The target is the E9imm peptide from Streptomycetaceae: MRGDASAGTDRRMGRGEALALVRRLLDDTGDTGEAEADEILDALKRGLGCPHISDYVYWPLPGSDPTPEEIVDRALAYRPIAL

The starting design is a 94-residue minibinder: SKLYRRKLKVFIEKLESTMDLSERLFAKLLKDSEDEDLIRIIEENKNFVENSLNEKERDLNEVKTPESLAETMSQLMQLHAFVIDFYHEIKRLQ

Here is the predicted structure of the unmutated complex.
């Protein structure tokens, strides 16, 4: 956490919204362009407070096949390191 | 393919963020430390991390398959975690 209002009092993205965005990233039948994918990843990083969610989506642990729920829950469990 | 390009973009972003993080955190540790033995340990680990990151950057230019990039990405994630853990361990000792 950065220790300002956005970290402590800001409305974070709800789990349902995060799931919809992750599903959109994983939907290879859609026509999500590169710019939209970047915007979705940025929104997820800010909304879930997890800078690593793109790693979880595109570089999952070997042998795993995570669901969107597992990806979002992993991001929600992230504990940022204070300076 | 689109998926491979997105994986590559994420890889490059992770490499760049880890290089930046390493530079900032090791600089802060060296600025804050006065113990000669600790400074030596910090410098040795800084050199290890920088050499490892340079190797991962060179590996990027030689990657032919997603499988070989996956191992490099795994190592990069471990380096990122190591830099953070090392920073906190040194801060704890000070």
């Amino acid at each position: 956490m950065r220790g300002d209002a956005s970290a402590g009092t800001d409305r974070r993205m709800g789990r349902g919204e995060a799931l919809a965005l992750v599903r959109r990233l994983l939907d290879d039948t859609g026509d999500t362009g590169e710019a939209e994918a970047d915007e979705i990843l940025d929104a997820l990083k800010r909304g879930l407070g997890c800078p690593h969610i793109s790693d979880y989506v595109y570089w999952p642990l070997p042998g795993s096949d995570p669901t969107p729920e597992e990806i979002v829950d992993r991001a929600l469990a992230y504990r940022p390191i204070a300076l | 393919s689109k998926l491979y390009r997105r994986k590559l973009k994420v890889f490059i972003e992770k490499l760049e963020s880890t290089m930046d993080l390493s530079e900032r955190l090791f600089a802060k540790l060296l600025k804050d430390s006065e113990d000669e033995d600790l400074i030596r340990i910090i410098e040795e680990n800084k050199n290890f991390v920088e050499n490892s990151l340079n190797e991962k950057e060179r590996d990027l230019n030689e990657v032919k398959t997603p499988e070989s990039l996956a191992e490099t990405m795994s190592q990069l994630m471990q380096l990122h975690a190591f830099v953070i853990d090392f920073y906190h361990e040194i801060k704890r000792l000070q």

The site centres on two aromatic target residues, Tyr58 and Trp59, bordered by the polar His52 and Ser54 and the acidic Asp38 and Asp55. The binder's first helix runs across this surface, while its third helix meets Trp59 and Asp55 and extends to Ile81, in a loop near the end of the target chain. All structures here are computed, and every effect on binding reflects a prediction model's judgment of the interface, with nothing measured.

## Round 1: Val10Gln

The binder's Val10, in the first helix, rests against the target's Ser54, Tyr58 and Trp59. What happens with Val10Gln?

The variant ranks far worse than the start, and the model cannot place it on the target with confidence. A longer, polar side chain is probably a poor substitute for a compact hydrocarbon beside two aromatic rings.

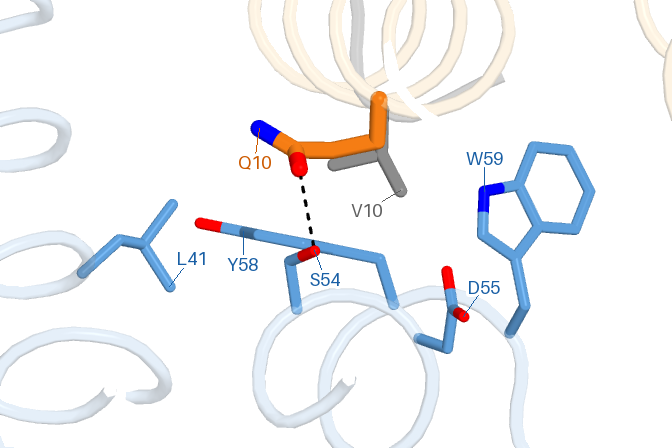
Val10Gln, with the old side chain in gray, the new one in orange, and target residues including Ser54, Tyr58 and Trp59 in blue. Throughout, dashed lines are the polar contacts of just the one model drawn; the discussion ignores those that don't recur across predictions.

## Round 2: Val10Lys and His88Thr

How does the binder fare with Val10Lys at that same aromatic patch, together with His88Thr, which replaces a third-helix contact with the target's Ile81?

The pair is predicted to weaken binding sharply. Lys10 forms a salt bridge with the target's Asp38 and still touches Tyr58, but leaves Ser54 and Trp59, while Thr88 finds no lasting partner. The binder's Lys14 also loses its hydrogen bond to His52. Losing valine's fit is a plausible cause, though either substitution could contribute.

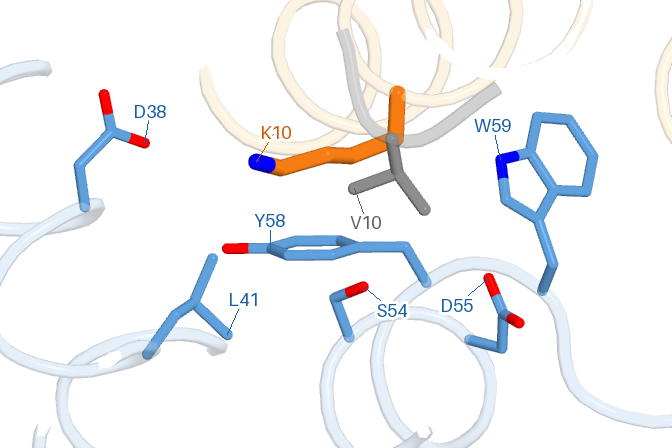
Val10Lys among the target's Asp38, Ser54, Tyr58 and Trp59.

## Round 3: Leu25Val

Farther along the first helix, the binder's Leu25 makes no consistent contact with the target. Does Leu25Val make a difference?

It ranks better and becomes the running best. Although smaller, Val25 lies against the target's last residue, Leu83. The shorter side chain may give that hydrophobic tail room to settle onto the binder.

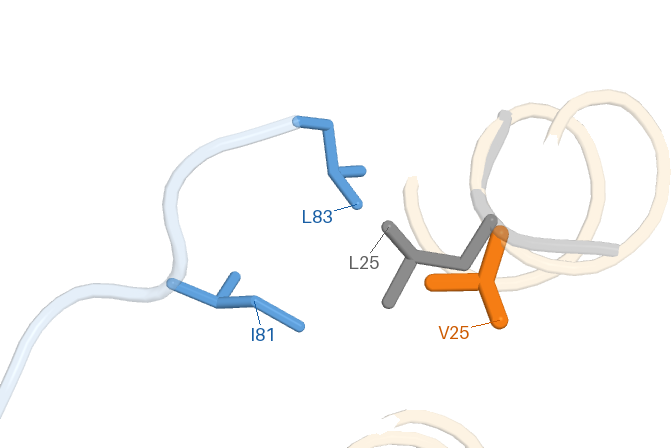
Leu25Val near the target's Ile81 and Leu83, with the old binder laid onto the new pose.

## Round 4: Tyr87Arg

In the running best, Tyr87 of the third helix leans on the target's Ile81 and Leu83. What does Tyr87Arg do?

By the model, this variant is much less likely to bind. Arg87 holds no steady contact, the binder shifts, and its Arg6 and Lys14 lose their respective bonds to Asp38 and His52. A charged group seems ill suited to covering two hydrophobic side chains.

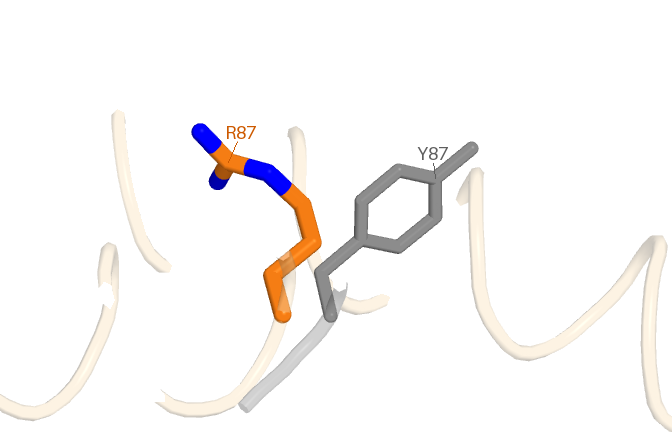
Tyr87Arg, with the old binder laid onto the new pose and no target residue near enough to draw.

## Round 5: Arg6Met

The binder's Arg6, early in the first helix, forms a salt bridge with the target's Asp38, hydrogen-bonds to the backbone of Glu34 and touches Tyr58. How does Arg6Met compare?

It is predicted to strengthen binding, and joins Val25 in the running best. Met6 nestles against Glu34, Ala37 and Tyr58. Elsewhere, the binder's Glu13 gains a salt bridge to Lys45, and its Tyr87 a hydrogen bond to the backbone of Ala82. Despite the nearby acids, this spot apparently prefers a flexible nonpolar chain that can fit between a methyl group and a ring.

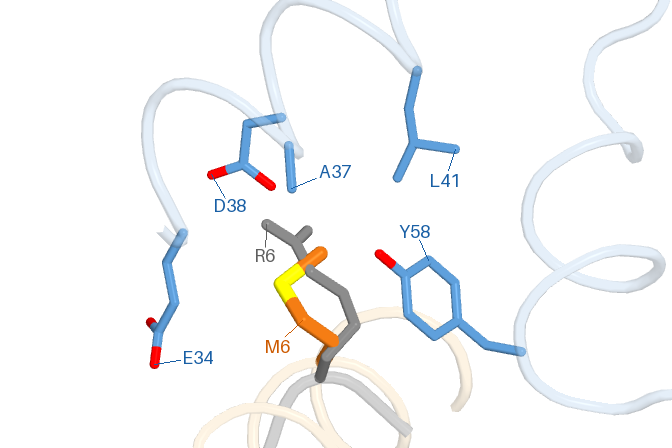
Arg6Met beside the target's Glu34, Ala37, Asp38 and Tyr58.

## Round 6: Leu3Ile and Tyr87Gln

The binder's Leu3 touches the target's Tyr58, while its Tyr87 covers Ile81 and Leu83 and bonds to Ala82. What comes of combining Leu3Ile and Tyr87Gln?

The combination ranks far worse. Neither new residue keeps a regular contact, and the binder's Val25 parts from Leu83. Hydrophobic packing appears to suffer at both ends of the interface, so the cost cannot be assigned to one substitution.

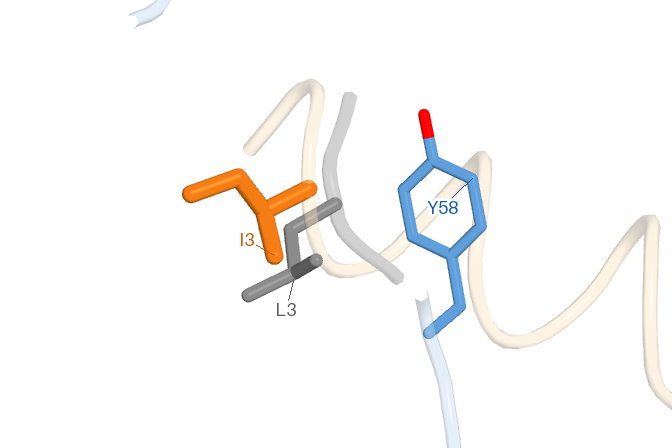
Leu3Ile next to the target's Tyr58.

## Round 7: Lys7Val

The binder's Lys7 lies along the target's Trp59, bonds to it through its own backbone, and also hydrogen-bonds to the backbone of Tyr58. What is the effect of Lys7Val?

It is predicted to destabilize the complex greatly. Val7 touches both aromatic residues and keeps the backbone bond to Trp59, losing only the bond to Tyr58. The contacts hardly explain so large a drop, though valine's branching near the backbone may sit awkwardly in this turn of helix.

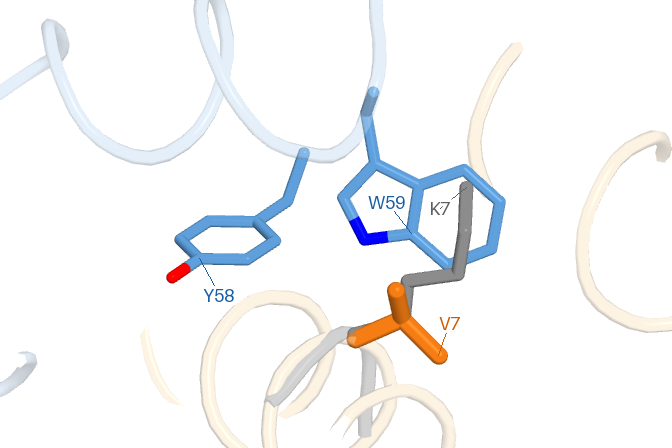
Lys7Val against the target's Tyr58 and Trp59.

## Round 8: Phe11Ala and Ser17Gln

In the first helix, Phe11 only grazes the target's Trp59, and Ser17 has no regular partner. Where do Phe11Ala and Ser17Gln lead?

Together they are predicted to improve binding, and both carry forward with Met6 and Val25. Ala11 remains marginal, but Gln17 hydrogen-bonds to the target's His52 and the backbone of Pro51. The binder's Glu13 gains a bond to Ser54 while coming close to the like-charged Asp55, and Lys7 gives up its bond to Tyr58, which suggests that bond is dispensable. Glutamine's longer reach is an appealing explanation, but removing the bulky phenylalanine may also help.

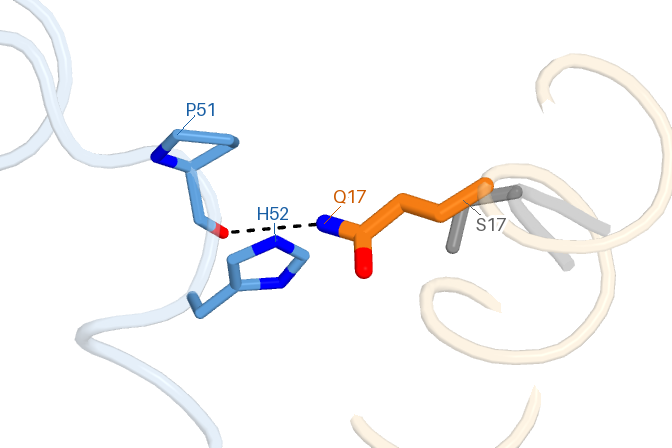
Ser17Gln with the target's Pro51 and His52.

## Round 9: Met6Arg

The binder's Met6 sits among the target's Glu34, Ala37 and Tyr58. With positions 11 and 17 changed, how does the reversal Met6Arg fare?

It ranks far worse, and no reliable docked arrangement emerges. This supports the inference that nonpolar packing is worth more here than arginine's charge.

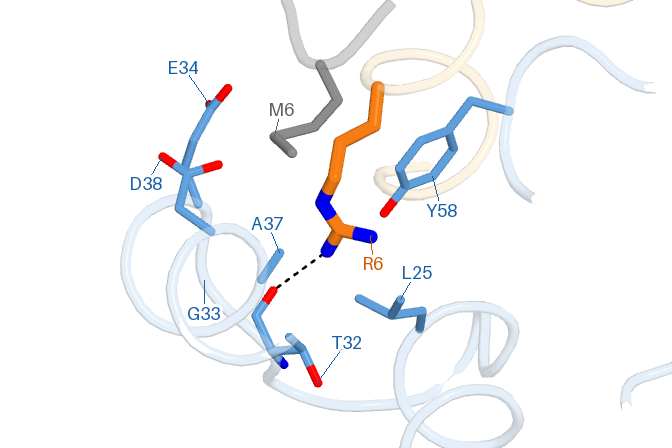
Met6Arg amid target residues including Glu34, Ala37, Asp38 and Tyr58.

## Round 10: Arg24Ser and His80Thr

The binder's Arg24, in the first helix, just brushes the target's Leu83, and its His80, in the third, just brushes His52. Do Arg24Ser and His80Thr matter?

The model finds this variant much less likely to bind and cannot settle on a placement. Such faint contacts do not account for the result. Both substitutions shorten side chains and might make their helices less stable.

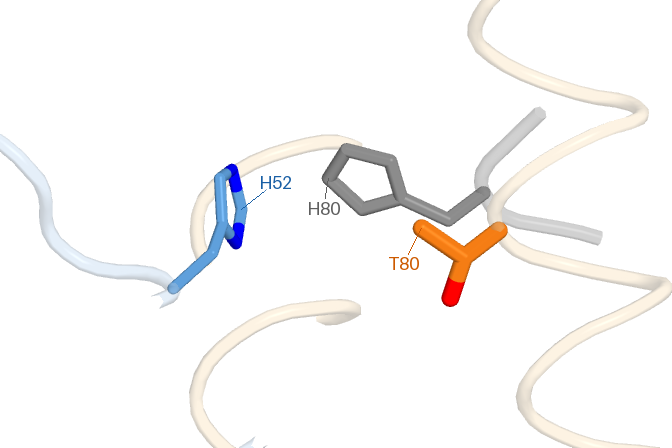
His80Thr near the target's His52, with the variant laid onto the earlier design's pose.

## Round 11: Arg5Ile and His80Tyr

The binder's Arg5 lies against the target's Glu34 and forms a salt bridge with it. What if Arg5Ile is paired with His80Tyr, at the fringe of the target's His52?

Predicted binding is severely impaired, again with no trustworthy pose. Isoleucine cannot make the salt bridge, and tyrosine may crowd the edge of the site, but the two effects cannot be separated.

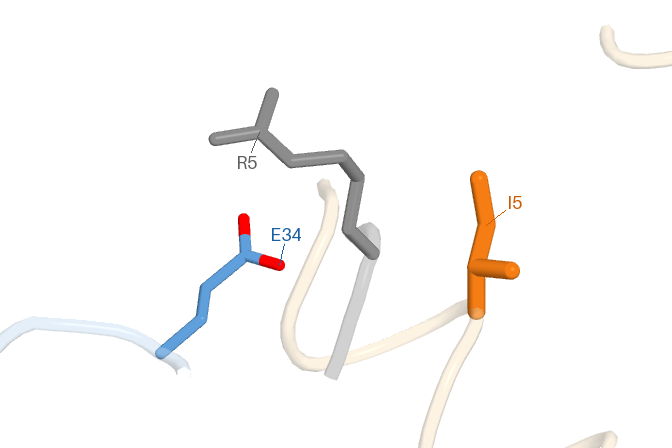
Arg5Ile by the target's Glu34, with the variant laid onto the earlier design's pose.

## Round 12: Lys14Phe

Midway along the first helix, Lys14 hydrogen-bonds to the target's His52 and pairs with the charge of Asp55. What does Lys14Phe change?

The ranking is about the same, so the running best keeps lysine. Phe14 presses against the same two residues, and the binder's Glu13 no longer sits close to Asp55. Packing and reduced repulsion may offset the lost polar bonds.

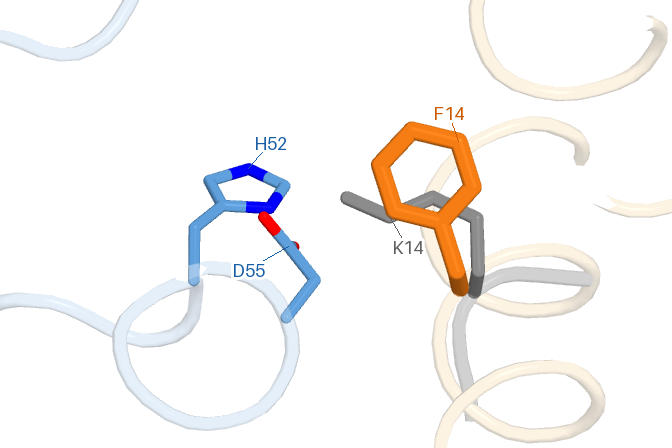
Lys14Phe facing the target's His52 and Asp55.

## Round 13: Gln17Tyr

The binder's Gln17 hydrogen-bonds to the target's Pro51 backbone and to His52. How does Gln17Tyr measure up?

Predicted binding is essentially unchanged, and glutamine stays. Tyr17 rests on Pro51 and His52 and hydrogen-bonds to the target's Tyr78, while the binder's Glu13 and Lys14 lose their bonds to Ser54 and His52. The gains and losses seem to cancel.

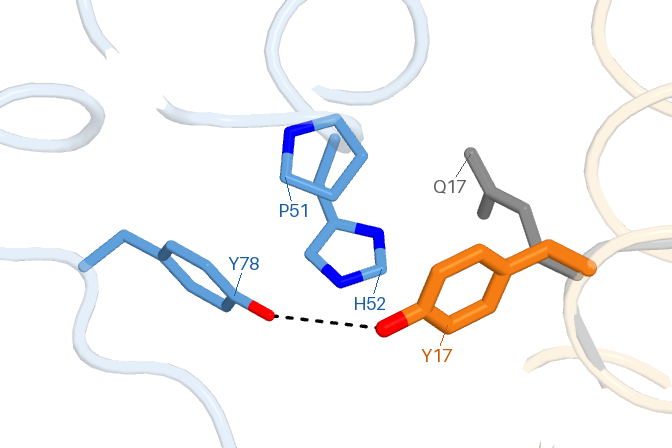
Gln17Tyr with the target's Pro51, His52 and Tyr78.

## Round 14: Lys14Tyr and Gln17Met

Between them, the binder's Lys14 and Gln17 make polar bonds to the target's Pro51, His52 and Asp55. What happens when Lys14Tyr and Gln17Met replace both?

The variant ranks about level with the running best and is not kept. Tyr14 lies on His52 and Asp55, and Met17 on Pro51 and His52. This stretch of target appears to accept packing in place of hydrogen bonds.

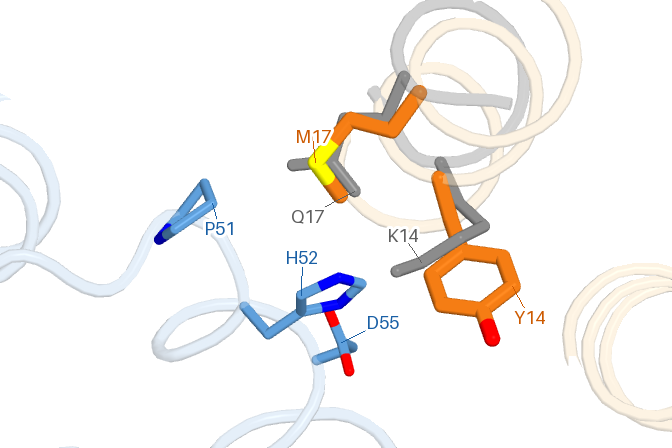
Gln17Met and Lys14Tyr alongside the target's Pro51, His52 and Asp55.

## Round 15: Tyr87Val

The binder's Tyr87 spans the target's Ile81 and Leu83. What follows from shrinking it with Tyr87Val?

By the model, binding is about as likely as before, and tyrosine remains. Val87 touches only Ile81, but the binder's Lys28 now meets Leu83, and its Lys91 bonds to the backbone of Ala82. A small hydrophobic residue may be enough when others help cover the target's tail.

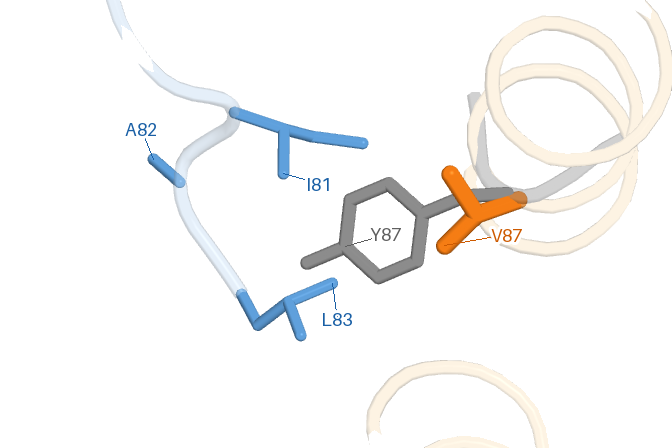
Tyr87Val beside the target's Ile81, Ala82 and Leu83.

## Round 16: Lys7Met and Val10Asn

The binder's Lys7 and Val10 both contact the target's Tyr58 and Trp59, and Val10 also reaches Ser54. How do Lys7Met and Val10Asn perform?

They are predicted to weaken binding. Met7 still meets both rings but loses the backbone bond to Trp59, while Asn10 hydrogen-bonds to Ser54, Asp55 and Trp59 and no longer packs against the rings. Those new bonds may not repay the cost of stripping water from an amide, although Met7 could share the blame.

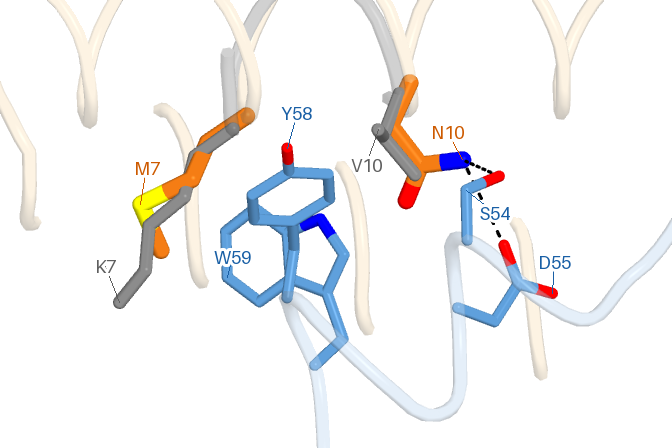
Val10Asn and Lys7Met at the target's Ser54, Asp55, Tyr58 and Trp59.

## Round 17: Val25Ile and Met73Lys

The binder's Val25 touches the target's Leu83, and its Met73, in the third helix, touches Trp59. What do Val25Ile and Met73Lys bring?

The ranking hardly moves, and neither is carried forward. Both contacts persist, and Lys73 adds a salt bridge to the target's Asp55. Charged groups already interact well with water, which may be why pairing them shows no net benefit here.

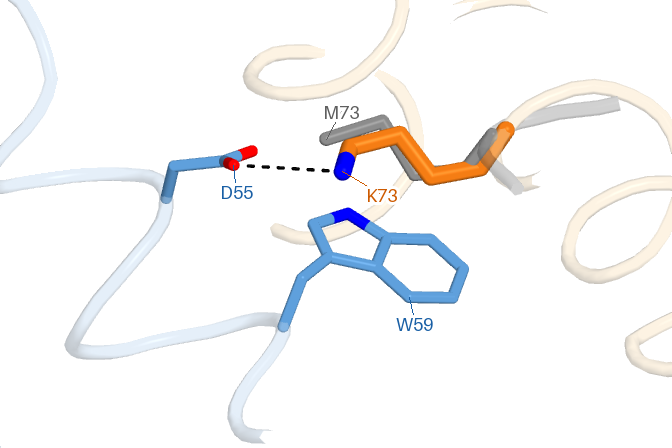
Met73Lys near the target's Asp55 and Trp59.

## Round 18: Tyr87Glu

What does Tyr87Glu do, placing an acid where the binder's ring covers the target's Ile81 and Leu83?

It ranks worse. Glu87 still touches both residues, so the likely difficulty is chemical: a carboxylate gains little from hydrophobic neighbours and loses access to water.

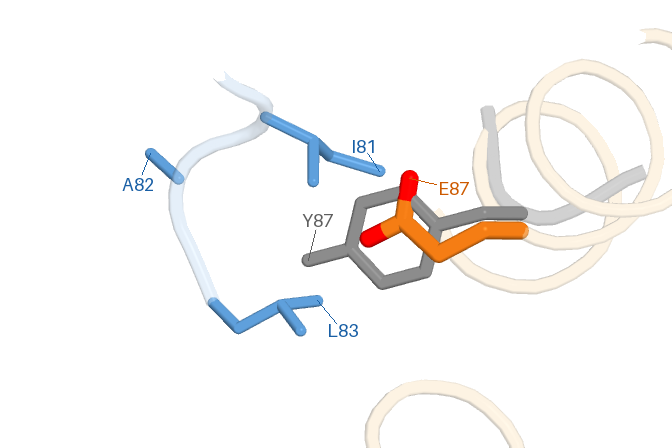
Tyr87Glu against the target's Ile81, Ala82 and Leu83.

## Round 19: Met6Arg and Val25Leu

The binder's Met6 contacts the target's Glu34, Ala37 and Tyr58, and its Val25 contacts Leu83. What if Met6Arg and Val25Leu restore both starting residues?

The pair is predicted to destabilize the complex severely, leaving its geometry uncertain. Met6Arg alone causes a large drop in round 9, so it could account for this one, and leucine's share is unknown.

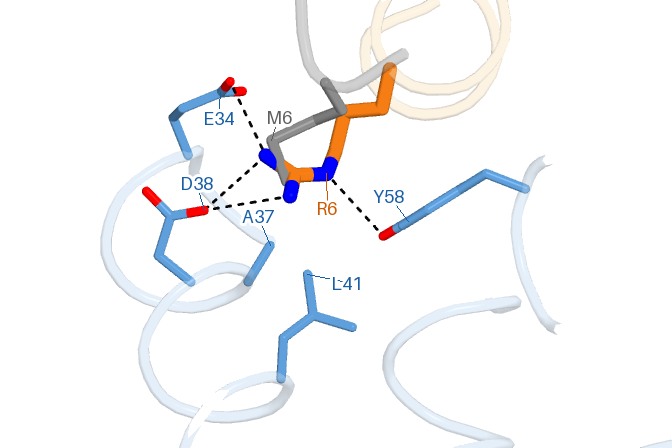
Met6Arg among the target's Glu34, Ala37, Asp38, Leu41 and Tyr58.

## What the predictions favor

The best design overall comes from round 8: SKLYRMKLKVAIEKLEQTMDLSERVFAKLLKDSEDEDLIRIIEENKNFVENSLNEKERDLNEVKTPESLAETMSQLMQLHAFVIDFYHEIKRLQ

It carries Arg6Met, Phe11Ala, Ser17Gln and Leu25Val, ranks far better than the start, and has a confidently predicted interface.

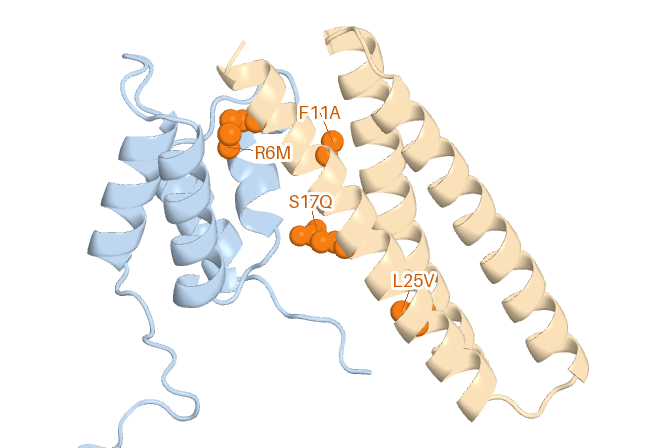
The final complex, with the target in pale blue, the binder in pale orange, and side chains that differ from the start as orange spheres.

The predictions favor a binder that covers two hydrophobic areas. Around the target's Tyr58 and Trp59, that means a compact nonpolar valine at binder position 10 and a flexible methionine at 6, with Leu3 and the long Lys7 alongside, and Leu69, Ala70 and Met73 meeting Trp59 from the third helix. At the target's Ile81 and Leu83, it means valine at binder position 25, or probably isoleucine, and a side chain with a nonpolar face, such as tyrosine or valine, at 87.

The polar border is more permissive. Near the target's Pro51, His52 and Asp55, binder positions 14 and 17 rank similarly whether they offer polar bonds or sizeable packing surfaces. The binder's Arg5, Lys9 and Glu13 complement the target's Glu34, Asp38 and Lys45, though none is tested alone.

The model disfavors arginine at 6, valine at 7 and either charge at 87. Every variant with a polar residue at 10 also ranks lower, as do both paired changes involving His80. Above all, the predictions argue against giving up a well-fitted hydrophobic contact for the sake of an extra hydrogen bond or salt bridge.